# Fitting a helical minibinder to a tetratricopeptide repeat surface

A surface that mixes aromatic rings, amides and charged groups poses a chemical problem: a binder has to cover the rings while giving the neighbouring polar groups something in exchange for the water they lose. The target here, a tetratricopeptide repeat-containing protein from Filimonas, presented such a surface to a 92-residue minibinder.

Target sequence: MKNTARFQHAFEAANDNNNHEAAIELYNLEIINDPNNYVAWNNRGISRVQLGIEQENRDLILDGISDFRKALEIADKNSIKGHDNAEANLEWANKILTDFD

Starting binder sequence: MDEEELKEEIRELIERLRQLRRELRKAKDLEEKEEIARQMLRIAEIAKEKMEELDDDDDEELEEEYYSIMNSVKNQIKQFKEEQKRSFPSSD

The two are predicted to dock like this:
């Protein structure tokens, strides 16, 4: 099963079950399998920031910001349309970080 | 329906979601934001239904863009609803 099964499981963990820890683990495996998959980086960033908010853990928010920046780097290098998603998510995460401080 | 036509419809819905995400970020008025968010949810639901109709797993680019935008849209709407709770707690 290609990307559909893996991303569907991670998507459901995060969005249906509010289980960002499980989603992060699944995205970790995807990034190991293909470090150039900008979607995996973007989606892990979302779950990391959400988990950071829930746990009041600033380091997780910073990890999510790093994930979004990596997704942007990959998308820019390959001229991928998904660029807008990572930019919007990075802007969101920076706001969360500012409110933390 | 022709499979290529269905994929193109999904691509159009993805592009509309990107546009609505930009509009939501620029919107200043709570009522305007609520209307945009409702439209995003409707478009996202249509896109989901069309992806479920698509019985072809071979278009990795479409799937990657779909899951990227859908996850981002759901997160943006969740964030918006949390902001409303903090600013205007329910009085029901």
């Amino acid at each position: 099963m290609k990307n559909t099964a893996r991303f569907q499981h991670a998507f459901e963990a995060a969005n249906d079950n509010n289980n960002h820890e499980a989603a992060i683990e699944l995205y970790n495996l995807e990034i190991i399998n293909d470090p150039n998959n900008y979607v995996a980086w973007n989606n892990r960033g979302i779950s990391r920031v959400q988990l950071g908010i829930e746990q009041e853990n600033r380091d997780l928010i910073l990890d999510g910001i790093s994930d979004f920046r990596k997704a942007l780097e990959i998308a820019d290098k390959n001229s991928i349309k998904g660029h807008d998603n990572a930019e919007a998510n990075l802007e969101w995460a920076n706001k969360i970080l500012t409110d933390f401080d | 329906m022709d499979e290529e036509e269905l994929k193109e419809e999904i691509r159009e819905l993805i592009e509309r979601l990107r546009q609505l995400r930009r509009e939501l970020r620029k919107a200043k008025d709570l009522e305007e934001k609520e209307e945009i968010a409702r439209q995003m949810l409707r478009i996202a639901e249509i896109a989901k239904e069309k992806m479920e109709e698509l019985d072809d797993d071979d278009d990795e680019e479409l799937e990657e863009e779909y899951y990227s935008i859908m996850n981002s849209v759901k997160n943006q709407i969740k964030q918006f609803k949390e902001e409303q709770k903090r600013s205007f707690p329910s009085s029901d």

All structures and binding effects were evaluated by computation, and none was measured.

In the starting model, binder helix 3 lay across the target, with Y67 and M70 against target F11, N71 among target N15, N43 and I46, and N75 and Q79 against target W92. Binder helix 1 added salt bridges from R22 and R25 to target D84 and E91. Each mutant was made from the best design so far, and every replacement was in the binder.

## The rim: target Y38, E91 and W92

The first mutant, D58→G with E65→A, was flagged for a predicted loss of affinity. Binder D58, in a loop, had only grazed target K2, and E65 on helix 3 had only grazed target Y38. The mutant could not be placed on the target with confidence. Such light contacts did not explain the loss, and the starting design was kept.

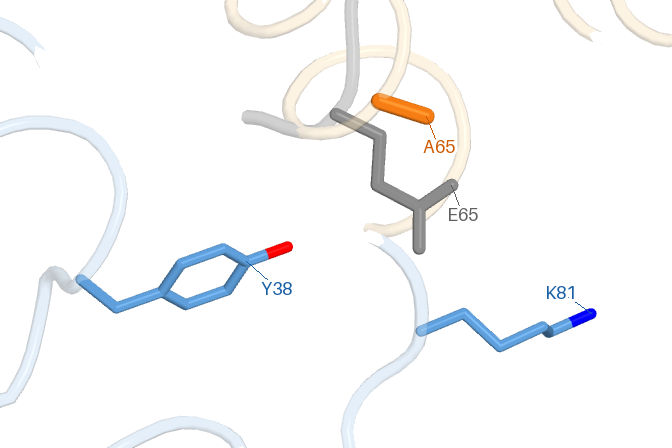
Binder E65→A beside target Y38 and K81, with the old side chain in gray, the new one in orange and target residues in blue. Here and below, any dashes link polar atoms that lie close in one sampled model; some don't hold up in repeat predictions, and the text doesn't count them.

Under R25→Q and M70→V, the interface was predicted to weaken. Binder R25 had rested on target A88 and paired with target E91, while M70 had covered part of target F11. No reliable bound arrangement emerged. Glutamine lacks the charge for a salt bridge and valine has less reach than methionine, so either replacement could have been responsible.

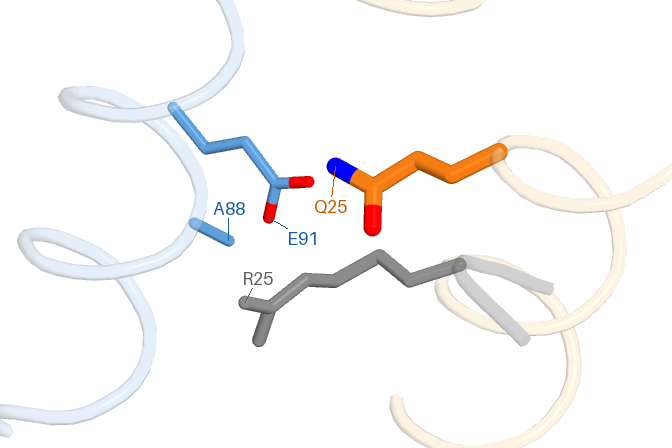
Binder R25→Q with target A88 and E91.

D58→E with Q79→I was likely a setback for modelled binding. Binder D58 had little hold on target K2, but Q79 had both leaned on target W92 and hydrogen-bonded to it. Isoleucine cannot make that bond, which offered a possible explanation, although the mutant's position was too uncertain to check it.

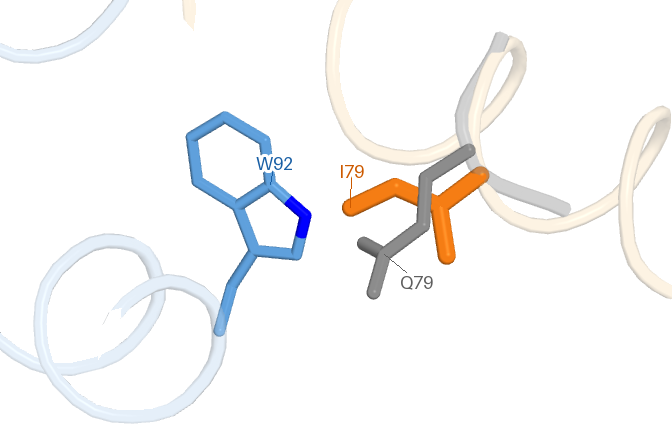
Binder Q79→I beside target W92, with the mutant laid onto the earlier design's pose.

## Helix 3 and its neighbours along the target face

When E64→Q and Q79→E were introduced, predicted binding held about steady. Binder position 64 exchanged a hydrogen bond to target N3 and contact with target V39 for contact with target F7. Binder E79 kept both the bond and the packing at target W92, consistent with glutamate sharing glutamine's shape and ability to accept a hydrogen bond. Elsewhere, binder R21 met target N85 and binder E60 met target T4, while binder K78 lost its bond to target N18. The starting design stayed in place.

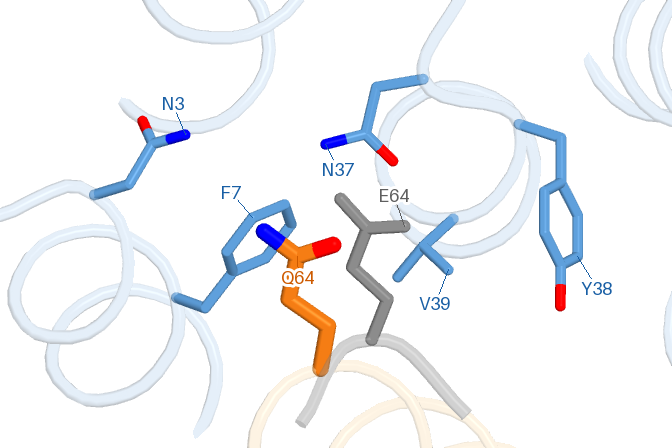
Binder E64→Q among target N3, F7, Y38 and V39.

Following E64→N and I69→T, the binder was predicted to bind more strongly. The shorter, neutral N64 gave up the bond to target N3 and settled against target Y38 and V39. Binder I69 had only brushed target N85, whereas T69 hydrogen-bonded to it, plausibly because threonine offers a hydroxyl on a similarly branched frame. Binder R18 also gained a bond to the backbone of target K81, and binder Q79 lost its bond to target W92. Neither replacement was tested alone, and both were carried forward.

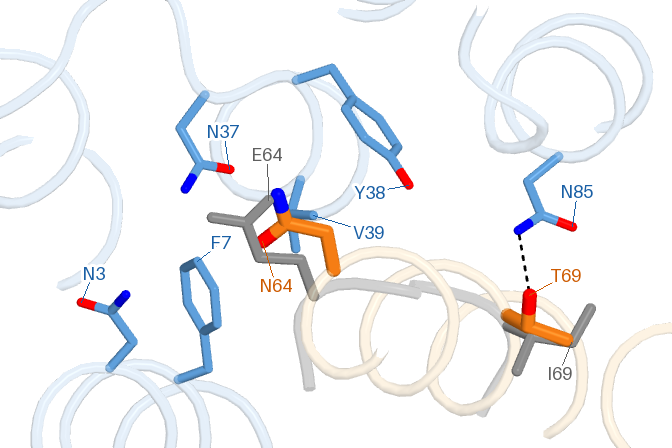
Binder E64→N and I69→T with target N3, Y38, V39 and N85.

The mutant combining R21→Q, R25→E and Y67→S was flagged for a large predicted loss of affinity. Binder R21 had hydrogen-bonded to target N85 and N89, R25 had paired with target E91, and Y67 had spread across target F7, Q8 and F11. No trustworthy complex was obtained. Removing the ring and placing an acid opposite an acid were both plausible causes, but their effects could not be separated from that of R21→Q.

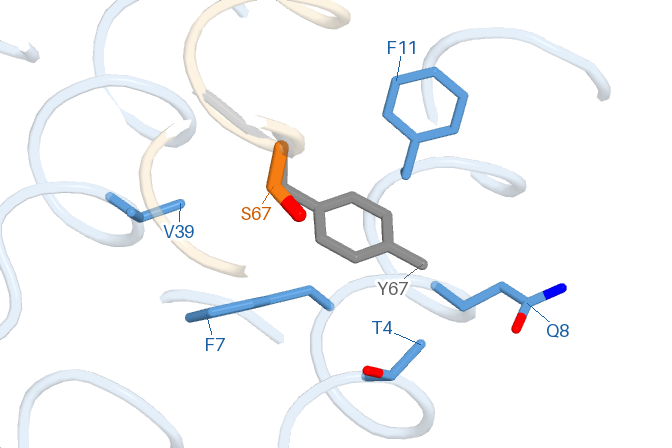
Binder Y67→S near target F7, Q8 and F11, with the mutant superimposed on the earlier design's pose.

Under E60→A and S72→N, the modelled interface became weaker. Binder E60 had sat near the like charge of target D34, and alanine made no lasting contact. Binder N72 kept serine's hydrogen bonds to target N42 and N89 and added bonds to target N85, while binder R18 slipped off target K81. The local contacts looked favorable and did not explain the result, a reminder that extra hydrogen bonds need not improve a design.

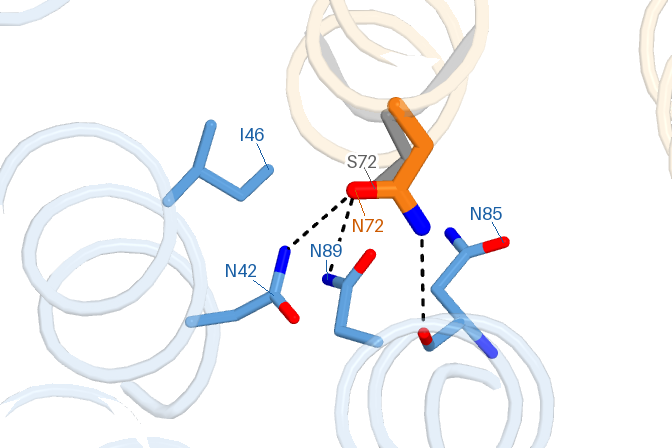
Binder S72→N among target N42, I46, N85 and N89.

D57→H with Q79→K was likely a major setback for predicted affinity. In the best design so far, binder loop residue D57 bonded to the backbone of target M1 and K2, and binder Q79 bonded to target Q50 while resting on target W92. The mutant found no dependable placement. Lysine, like the isoleucine tried earlier, cannot accept a side-chain hydrogen bond as glutamine and glutamate can, though the loop replacement may also have mattered.

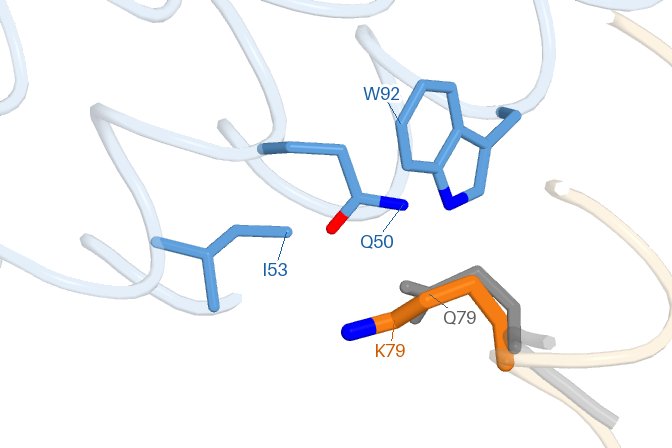
Binder Q79→K with target Q50, I53 and W92.

## The acidic flank and the central asparagines

When R18→Q, R25→V and E65→Q entered the best design so far, computed binding declined. Binder R18 had formed a salt bridge with target D84 and a bond to the backbone of target K81, but glutamine merely skimmed that region. Binder V25 lost touch with target A88 and E91, as did binder Q65 with target K81. A new bond from binder Y67 to target Q8 apparently did not make up for stripping charged side chains from this flank.

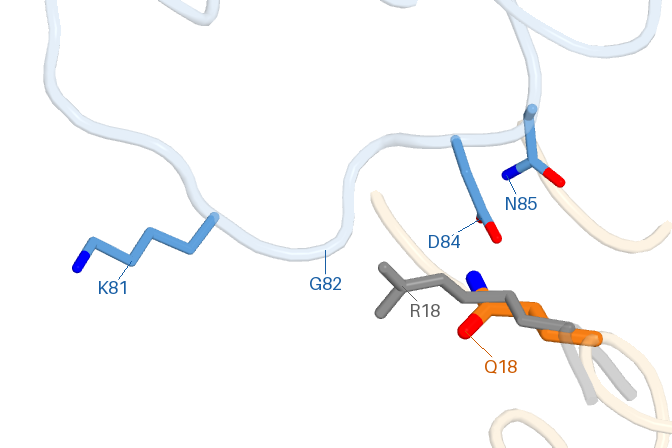
Binder R18→Q beside target K81, G82, D84 and N85.

Following R21→V, S68→A and N71→S, the binder was expected to bind far more weakly. Binder V21 lost arginine's bonds to target N85 and N89, and A68 lay against target Y38 and V39 without serine's bond to target N85. Binder S71 still reached target F11 and N43, but no longer target N15 or I46. Bonds from binder R18 and S72 disappeared too. The replacements appeared to thin a shared polar network, with no one of them isolated as the cause.

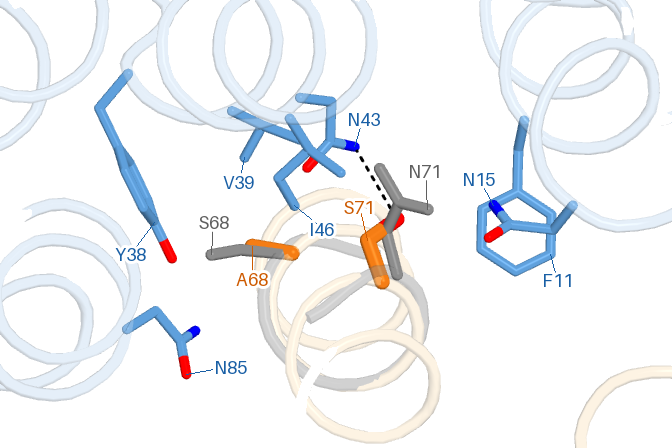
Binder N71→S and S68→A with target F11, N15, V39, N43, I46 and N85.

R22→K, K26→R and S72→T together were flagged for a predicted gain in affinity. Binder K22 preserved the salt bridge to target D84, and position 26 had no persistent target contact before or after. Binder T72 dropped the bond to target N42, kept the bond to target N89, and now packed against N89 as well as N85. Its added methyl group may have improved the fit in a way that asparagine's amide had not.

Elsewhere, the backbone of binder Y67 gained a bond to target N43, and binder R21 gave up its bond to target N89 while taking over contact with target A88 from binder R25. All three replacements were carried forward, with the credit unresolved.

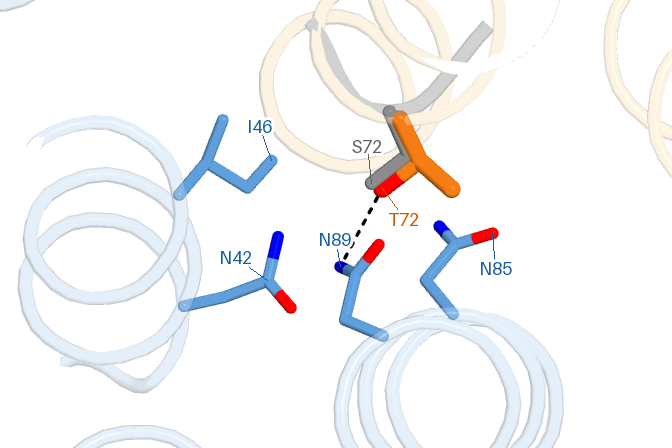
Binder S72→T among target N42, I46, N85 and N89.

Under R11→A, R18→K and K78→G, the interface was computed to be weaker. Binder position 11 stayed out of contact, and K18 retained the salt bridge to target D84. Glycine removed the bond from binder K78 to target N18. Binder N71 also lost its bonds to target N15 and N43, and binder E65 left target K81, although binder K74 gained a bond to the backbone of target N15. Glycine tends to loosen helices, which might explain why the disturbance spread along helix 3.

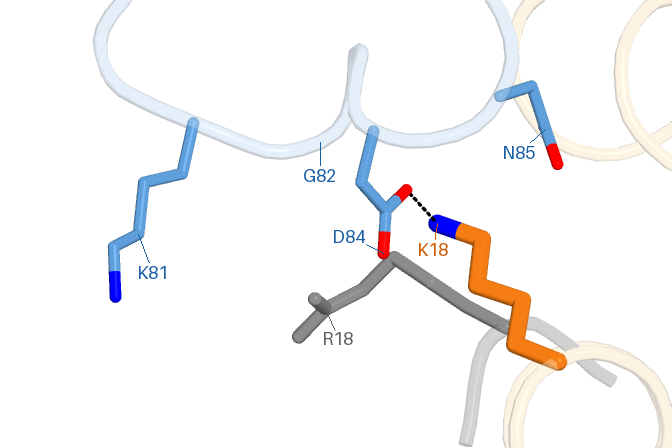
Binder R18→K near target K81, G82, D84 and N85.

## Around target F7 and F11

D57→Q with Y67→I was likely a severe setback for modelled binding. Binder D57 by then had only a glancing contact with target T4, and glutamine had no steady one. Binder I67 touched target F7 and V39 but gave up tyrosine's coverage of target Q8 and F11, along with the backbone bond to target N43. Smaller gains and losses occurred elsewhere. Taken with the earlier serine mutant, this suggested that the patch needed a broad ring, although neither mutant changed position 67 alone.

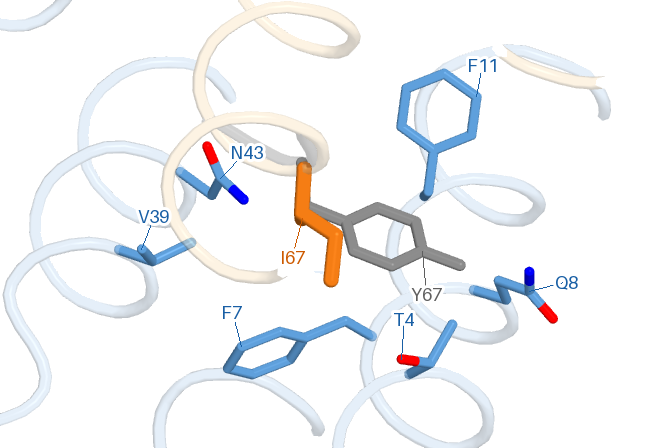
Binder Y67→I with target F7, Q8, F11, V39 and N43.

When L13→Y and K74→L were introduced, predicted binding improved. Position 13, on binder helix 1, made no regular contact with the target in either form. Binder L74 lay against target F11 and N15 just as lysine had, so the contact partners alone did not explain the gain. Leucine may have suited the phenyl ring better by offering a nonpolar surface without a charge, but an indirect effect of Y13 remained possible. Both replacements were carried forward.

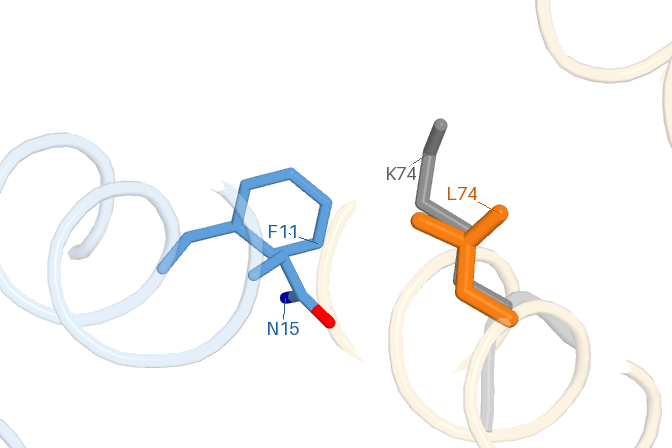
Binder K74→L beside target F11 and N15.

Following D58→Y and E63→F, the binder was predicted to bind much more weakly. Binder loop position 58 remained unengaged, and position 63 moved from target A5 to target T4. Salt bridges from binder E60 to target R6 and from binder E65 to target K81 vanished, as did the packing of binder T72 on target N89. The added bulk may have shifted the seating of helix 3.

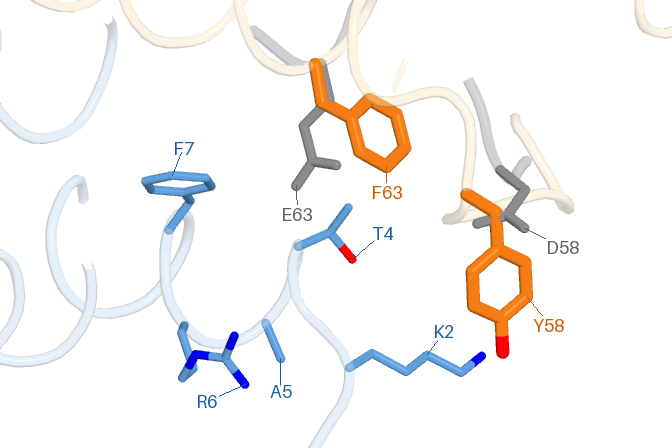
Binder E63→F and D58→Y with target K2, T4, A5, R6 and F7.

## The stretch from target K81 to W92

R18→K, R25→V and Q84→D drew a flag for lower predicted affinity. Binder K18 lost arginine's contact with target K81 and its salt bridge to target D84, and V25 lost the bridge to target E91. The binder's own position 84 had no stable target contact in either form. Binder E65 and K78 also let go of target K81 and Q50, respectively, while binder S68 gained a bond to target N42. The lost charge pairs seemed the likeliest cause.

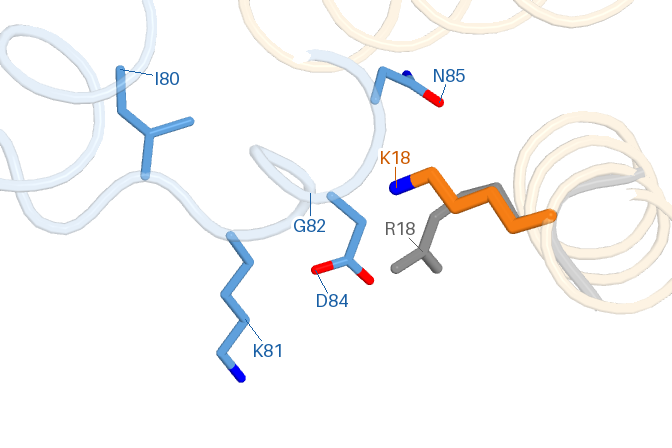
Binder R18→K with target I80, K81, D84 and N85.

Under L54→M, E65→Q and S68→R, the interface was expected to become far weaker. Binder L54 had sat in a loop without engaging the target, E65 had paired with target K81, and S68 had fitted against target V39 while bonding to target N85. The mutant's binding geometry could not be established. Arginine may have been too large for serine's space, and neutralizing position 65 may have added to the cost.

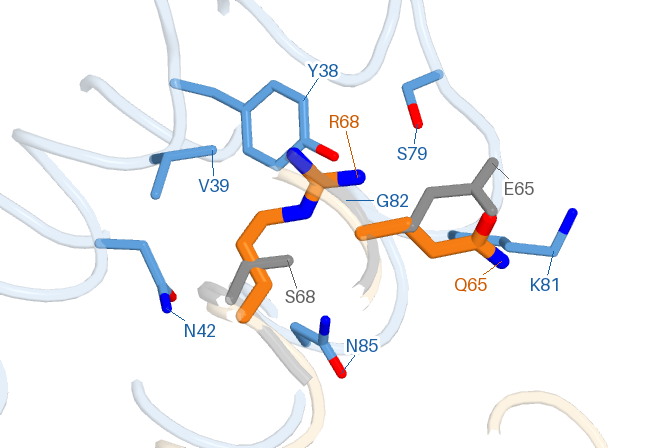
Binder S68→R and E65→Q near target Y38, V39, K81 and N85, with the mutant overlaid on the earlier design's pose.

The combination of D56→V, D57→E and N75→I was likely a setback for computed affinity. Neither binder loop position held the target before or after. Binder I75 still touched target W92, but it lost target I46 and only rested against target Q50, where asparagine had hydrogen-bonded. Binder K78 switched its bond from target N18 to Q50, and binder Q79 lost its bond to target W92. An amide at position 75 seemed to suit this mixed surface better than a pure hydrocarbon.

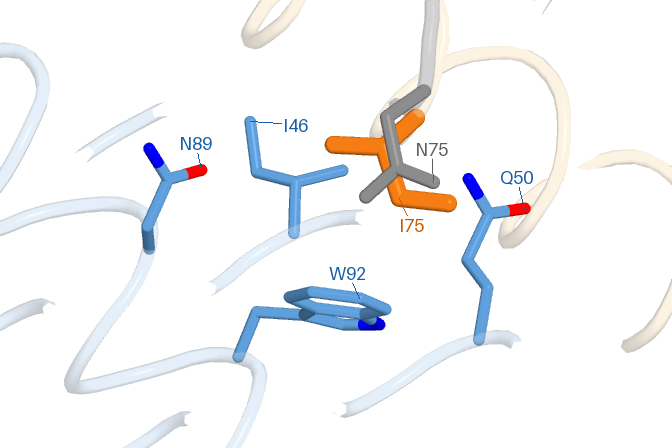
Binder N75→I among target I46, Q50, N89 and W92.

When R18→K and E49→N were introduced, modelled binding declined. Position 49, on binder helix 2, stayed clear of the target. Binder K18 kept the salt bridge to target D84 but no longer lay against target K81, which also lost its bridge to binder E65. New bonds from binder R21 to target N85 and from binder E65 to target Y38 did not compensate. Arginine's longer, flatter end may have served target K81 and D84 together in a way that lysine and glutamine did not.

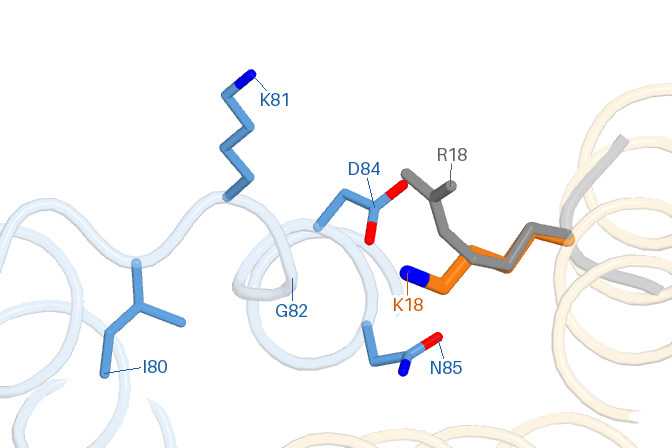
Binder R18→K beside target I80, K81, G82, D84 and N85.

## The interface as a whole

The best design overall carried L13→Y, R22→K, K26→R, E64→N, I69→T, S72→T and K74→L. It was predicted to bind far better than the starting design, and its interface was modelled with confidence.

Final binder sequence: MDEEELKEEIREYIERLRQLRKELRRAKDLEEKEEIARQMLRIAEIAKEKMEELDDDDDEELENEYYSTMNTVLNQIKQFKEEQKRSFPSSD

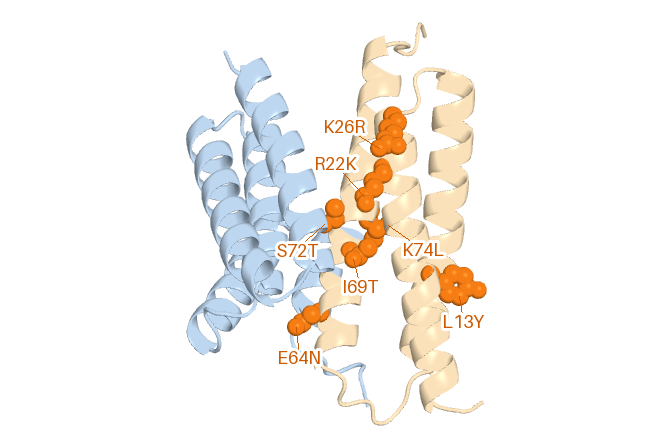
The whole final complex, with the target in pale blue, the binder in pale orange and side chains that differ from the start as orange spheres.

Because every mutant combined replacements, the preferences at single positions remained inferences. The predictions favored a helix 3 that covered target F11 with an aromatic ring at binder position 67 and nonpolar side chains at 70 and 74, here methionine and leucine. Along the central surface they favored compact polar residues: binder N64 against target Y38 and V39, binder S68, T69 and T72 around target N85 and N89, and binder N71 and N75 bonding to target N15, N43 and Q50. Binder K78 reached target N18, and position 79 did best with glutamine or glutamate beside target W92.

On the flank, the predictions favored complementary charges: arginine at binder positions 18 and 25 for target D84 and E91, a positive residue at binder position 22, and binder E65 opposite target K81. They disfavored mutants that neutralized or reversed those charges, removed the ring at binder position 67, added bulk at 63 or 68, put glycine at 78, or traded the amides at 71 and 75 for shorter or purely nonpolar side chains.